# Minibinder mutants against a Halogranum Nudix hydrolase domain-containing protein

The target is a Nudix hydrolase domain-containing protein from Halogranum, possibly a single domain of it.

Target sequence: MDESARRRLRTEAIDHAATLATNVEDRWGPVADEGPVVVSPLPHDDTTFPESLRAFHEQFYPYAAGCLTRDDDGRILAVESTHRGYWESPGGAGEPDETPAETARREVREETGITPTVVEPLYRLTMELDLGYDETLPIPVFVFVGEPAEGSVASADAVETPGEVDDVGWFSPSNLPEEFRDRKLVLKHLE

Starting binder: MIYDLIRRKKVDYTSPEGRVDANLERFLSKEILKNGHSPSTPEEWIRMLEEFVEEYGSEFTEEELEEAEERFNRNVEKRFKRR

This is the structural model for those sequences.
Amino acid sequence: MDESARRRLRTEAIDHAATLATNVEDRWGPVADEGPVVVSPLPHDDTTFPESLRAFHEQFYPYAAGCLTRDDDGRILAVESTHRGYWESPGGAGEPDETPAETARREVREETGITPTVVEPLYRLTMELDLGYDETLPIPVFVFVGEPAEGSVASADAVETPGEVDDVGWFSPSNLPEEFRDRKLVLKHLE
Amino acid sequence: MIYDLIRRKKVDYTSPEGRVDANLERFLSKEILKNGHSPSTPEEWIRMLEEFVEEYGSEFTEEELEEAEERFNRNVEKRFKRR
């Protein structure tokens, strides 16, 4: 795929990400934009440049969304990734016909057994995917805050995605694990 | 997982290749988290592989590590040849 085609696909992906951000803000109100983060797949990953927006979204994701679920004591629900070995906010890739908030709720349930009520967006950012070409491809990320359903109990045993989550836990902001993805950003928005 | 960029096939822990790949993924992910960014040059990726071998080398045979290093280096070379 030549440089012109890669640039056109990048423009298309930027436009898609901007549309999603607008839709979230129309529904939920302004969302703090934390800017881009460049992400490189691991060497084992297939990094063939996609030939279309549809191929891009099929190979990767059109967006990701997560939800910082907080209990009445202000603790947040987090998961430890099997594949990456660190802690992170529950979340994952968007599915067809989902909104980012619907994705966030579904992924929290799948990864923790808790079904949150999504309250509001907390922040958004852009993953600039570096596949080894001059053009990066943007994947927007939306992080919401939510509340657990009454009587819910989180457990690694209740996880619907076996082999992806090693542990589930509730942490106060002061006790958030040191190996936590986007730790500073999460703490910034919980103040 | 928010940052799971590619839908991954299940890891085959019954093969030496699968075990090395799983441990390598965890090691690289934690190093990238600690550094705050992914490696941007072939030399940086290769240095991280060397650190993995130093830390985990006793858990695998020389043959298993050699095969993993060859695959890793081949993939790094392929990615950076594009530029």

All structures here are computed, and effects on binding are inferred from them rather than measured.

## 1. R26→K, S29→N

The binder mutations R26→K and S29→N leave predicted binding about the same. In helix 1, K26 keeps arginine's hydrogen bond to the target's T82 backbone but leaves target R84 and G85. N29 touches target R84 and loses Y86. The starting design remains the baseline.

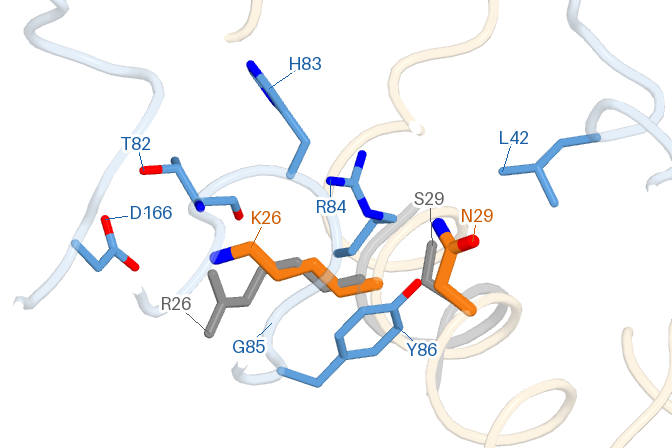
R26→K and S29→N near target T82 through Y86, with old side chains gray, new ones orange and target residues blue. Here and below, any dashes link polar atoms that lie close in one sampled model; the text follows the consensus of the predictions, so the two can differ.

## 2. L5→P, I6→V

Together, L5→P and I6→V are predicted to improve binding. In the N-terminal loop, P5 still rests on target V39 and P41 while exchanging M127 for L129. The smaller V6 retains target D45 and F60. Proline may help by stiffening the loop, though neither mutation is tested alone. This mutant becomes the baseline.

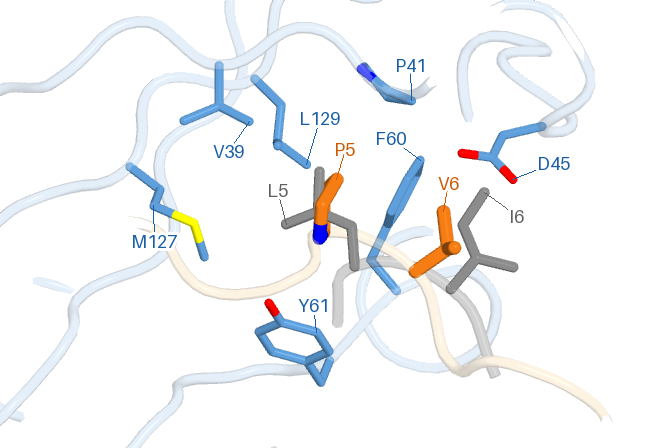
L5→P and I6→V beside target V39, P41, D45, F60, M127 and L129.

## 3. E25→D, F72→Y

With E25→D and F72→Y, the mutant is about level with the baseline by the score. D25, in helix 1, stays against target L42 and adds a hydrogen bond to target H44. In helix 3, either aromatic ring at position 72 covers target P43. The baseline stands.

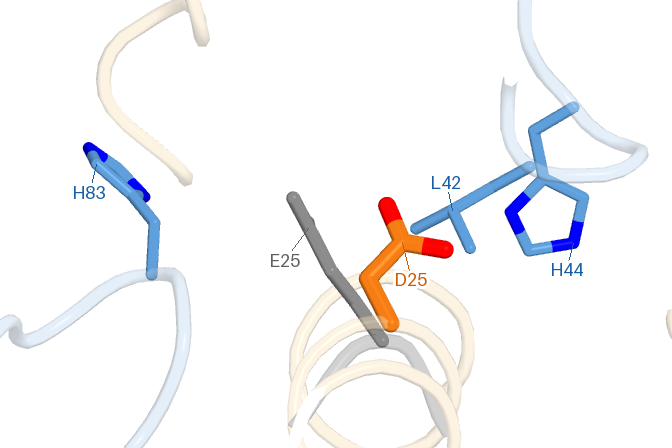
E25→D with target L42, H44 and H83.

## 4. M1→G, I2→F

M1→G with I2→F makes little difference to predicted binding. The binder's tip gives up backbone hydrogen bonds to target R181 and D182. Position 2 moves from target V37 and V39 to a largely nonpolar patch including A65 and V141, perhaps an even trade. The pair is not adopted.

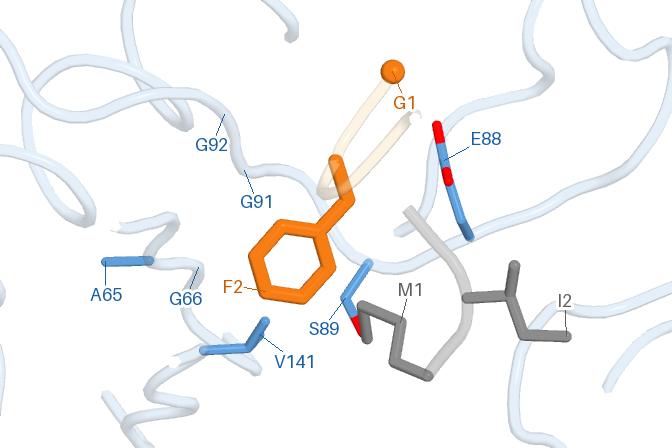
M1→G and I2→F near target A65, E88, G91 and V141, with the old binder overlaid on the new pose.

## 5. R26→A, N75→F

R26→A and N75→F are predicted to impair binding severely. R26 lies along the target's T82–G85 stretch, where alanine reaches only H83. The bulky F75, in helix 3, spreads from target P43 onto P41 and L42, and the binder shifts. Lost reach or added bulk could be responsible, and both mutations are dropped.

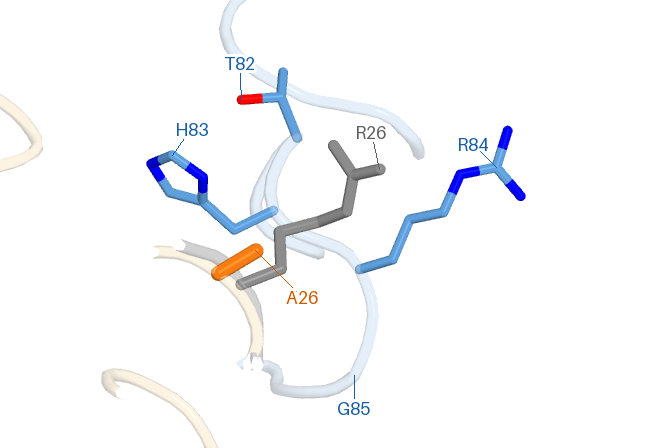
R26→A against target T82, H83, R84 and G85.

## 6. D4→F, V6→I

The mutant carrying D4→F and V6→I is inferior by the score. D4 forms a salt bridge with target R84 and a backbone hydrogen bond to target Y61. Uncharged F4 makes neither, settling on target L42, while position 6 trades target D45 and F60 for Y61. The missing charge pair is a plausible cause. The baseline is kept.

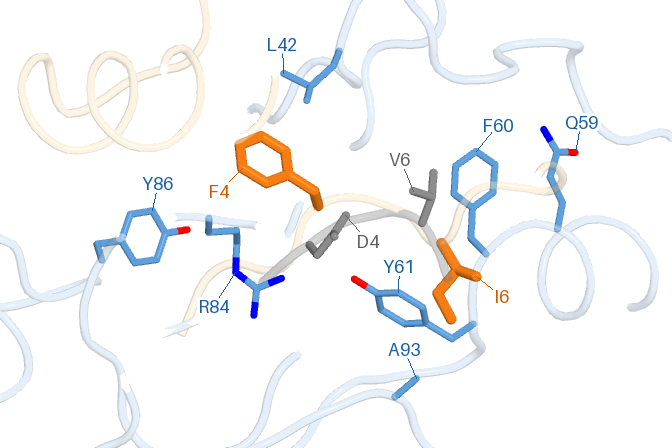
D4→F and V6→I among target L42, F60, Y61 and R84.

## 7. I2→T, V76→A

Combining I2→T with V76→A is predicted to diminish binding sharply. Polar T2 leaves target V37 and V39 and finds no lasting partner. A76, in helix 3, still touches target P43 and adds a backbone hydrogen bond to it, but binder W45 loses target L42. The smaller side chain may disturb how the helices sit on this target loop. Neither mutation is retained.

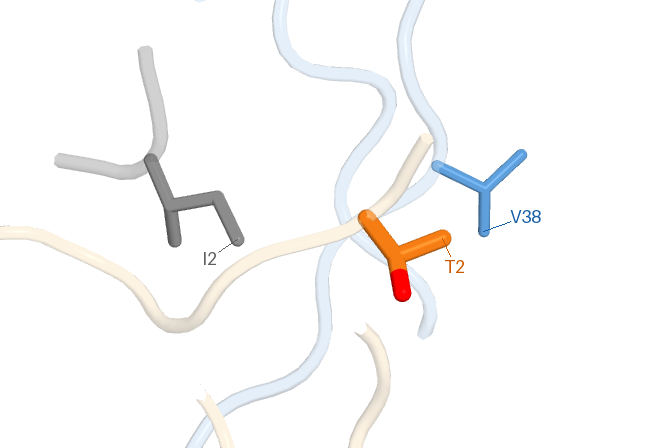
I2→T near target V38, with the old binder superimposed on the new pose.

## 8. R8→Q, R83→M

R8→Q and R83→M are predicted to impair binding. These loop arginines form salt bridges, R8 with target D45 and R83 with target D130. Q8 has no consistent contact, and M83 keeps only target G132. Binder K9 takes over the pairing with D45, apparently without making up the loss. The baseline keeps both arginines.

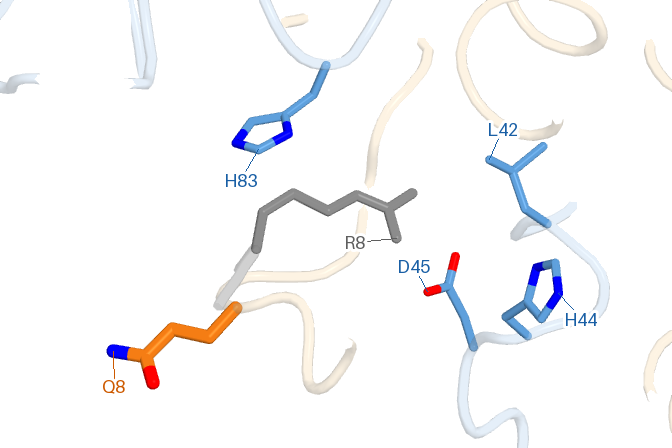
R8→Q beside target L42, H44, D45 and H83.

## 9. I2→T, K30→R

After I2→T and K30→R, predicted binding is essentially unchanged, so the baseline stays. T2 only grazes the target, while R30 in helix 1 preserves the salt bridge to target E179. Tolerance of T2 here points toward V76→A, or its combination with T2, as the trouble in mutant 7.

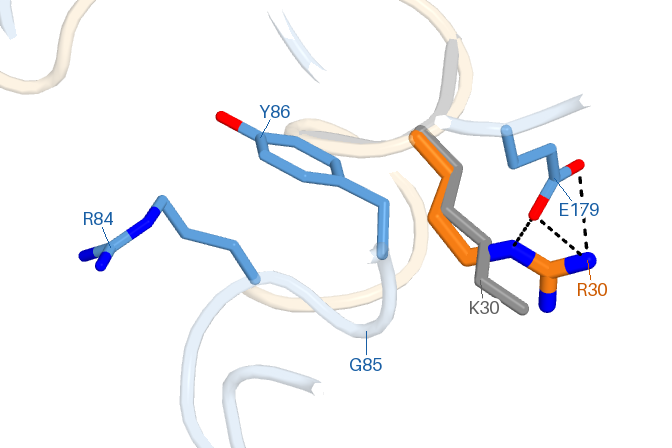
K30→R with target R84, G85, Y86 and E179.

## 10. R26→M, L33→F

R26→M plus L33→F gives a mutant that is inferior by the score. F33, in helix 1, keeps leucine's target partners Y86, E179 and F180 and adds R181, but M26 merely brushes target T82–G85. Alongside the lysine and alanine mutants, this suggests that position 26 prefers a long, basic hydrogen-bond donor. The pair is set aside.

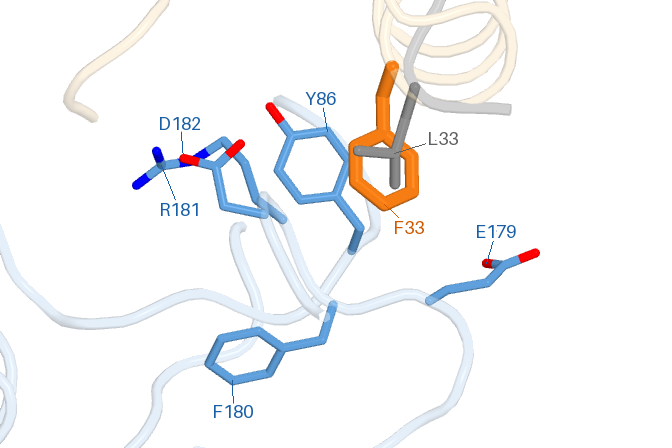
L33→F among target Y86, E179, F180 and R181.

## 11. I2→F, E25→D

I2→F and E25→D together are predicted to boost binding. D25 again hydrogen-bonds to target H44, and now also rests against it. Position 2 leaves target V37 and V39, and its backbone bonds to target Y86 instead of R181 and D182. Each mutation appeared earlier in a neutral pair, and the contacts do not clearly explain why this combination does better. It becomes the baseline.

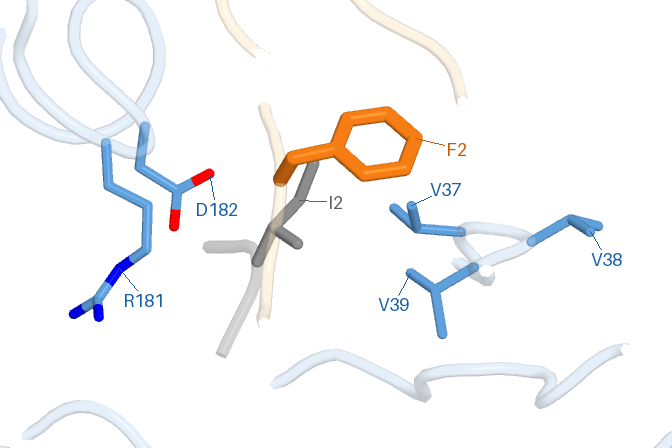
I2→F near target V37, V39, R181 and D182.

## 12. M1→G, R82→Q

M1→G with R82→Q is predicted to diminish binding. G1 loses methionine's contact with target D182. At the end of helix 3, R82 hydrogen-bonds to both target T47 and the L131 backbone, spanning separate loops. The shorter Q82 bonds to target L131 and Y133 but misses T47, which may explain the decline. Neither mutation is carried forward.

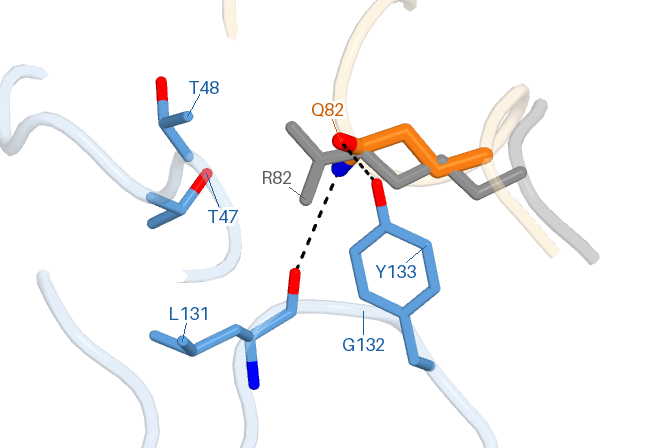
R82→Q with target T47, L131, G132 and Y133.

## 13. R8→K, R82→Q

Pairing R8→K with R82→Q proves inferior by the score. Q82 again fails to reach target T47. K8, although still positive, loses target D45 and H83, so charge alone seems insufficient to hold arginine's place. The baseline is unchanged.

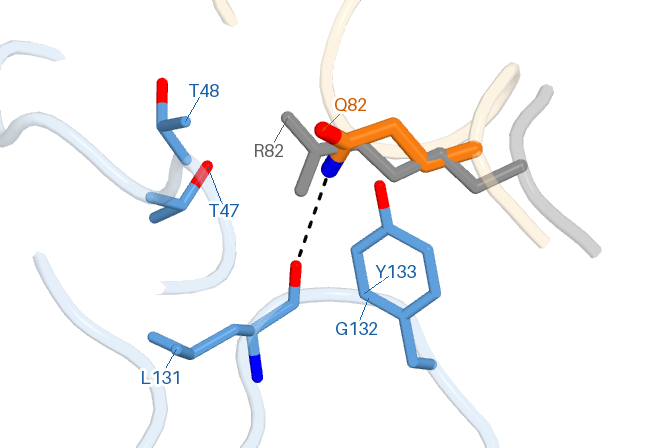
R82→Q beside target T47, T48, L131 and Y133.

## 14. R8→Q, K30→V

R8→Q and K30→V are predicted to impair binding. Q8 again lets go of target D45, with binder K9 stepping in. V30 touches target G85 but cannot replace lysine's salt bridge to target E179. Either lost charge could matter, and the mutant is discarded.

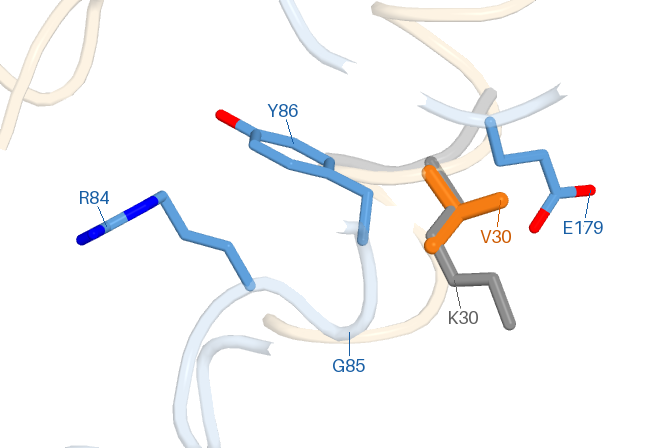
K30→V near target R84, G85, Y86 and E179.

## 15. D4→W, V6→Y

Introducing D4→W and V6→Y is predicted to diminish binding. W4 scarcely meets the target and forfeits the salt bridge to its R84, echoing mutant 6. Y6 keeps target F60 but loses D45, and nearby binder Y3 loses target L125 and D182. Large rings at these positions may distort the loop. The baseline holds.

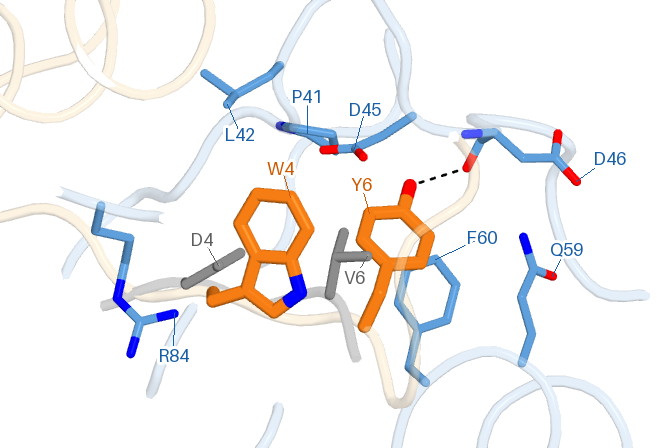
D4→W and V6→Y among target L42, D45, F60 and R84.

## Final design and what the target favors

The best design is mutant 11, which carries I2→F, L5→P, I6→V and E25→D. It is superior to the start by the score, and its interface is predicted with confidence.

Final binder: MFYDPVRRKKVDYTSPEGRVDANLDRFLSKEILKNGHSPSTPEEWIRMLEEFVEEYGSEFTEEELEEAEERFNRNVEKRFKRR

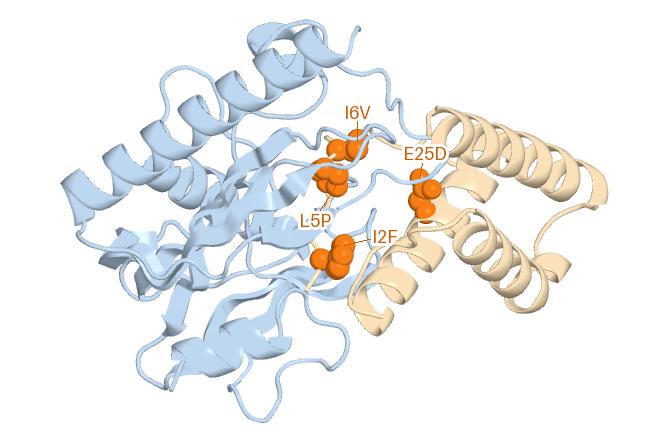
The final complex, with the target pale blue, the binder pale orange and side chains that differ from the start as orange spheres.

Because mutations come in pairs, preferences at single positions are inferences. The predictions favor a mostly nonpolar seat for target L42 and P43, built from binder L28, W45, an aromatic residue at 72 and V76, with D25 alongside bonding to target H44. In the binder's N-terminal loop, Y3 lies on target L125, M127 and V141, and compact P5 and V6 are favored together.

Around this core, the predictions favor complementary charges: binder D4 for target R84, R8 for target D45, lysine or arginine at 30 for target E179, and R83 for target D130. Reach also appears useful, with a long basic residue at 26 bonding to target T82 and arginine at 82 linking target T47 and L131.

They disfavor mutants that remove those charges, shorten R8 or R82, shrink V76, or put bulky aromatic rings at binder positions 4, 6 or 75.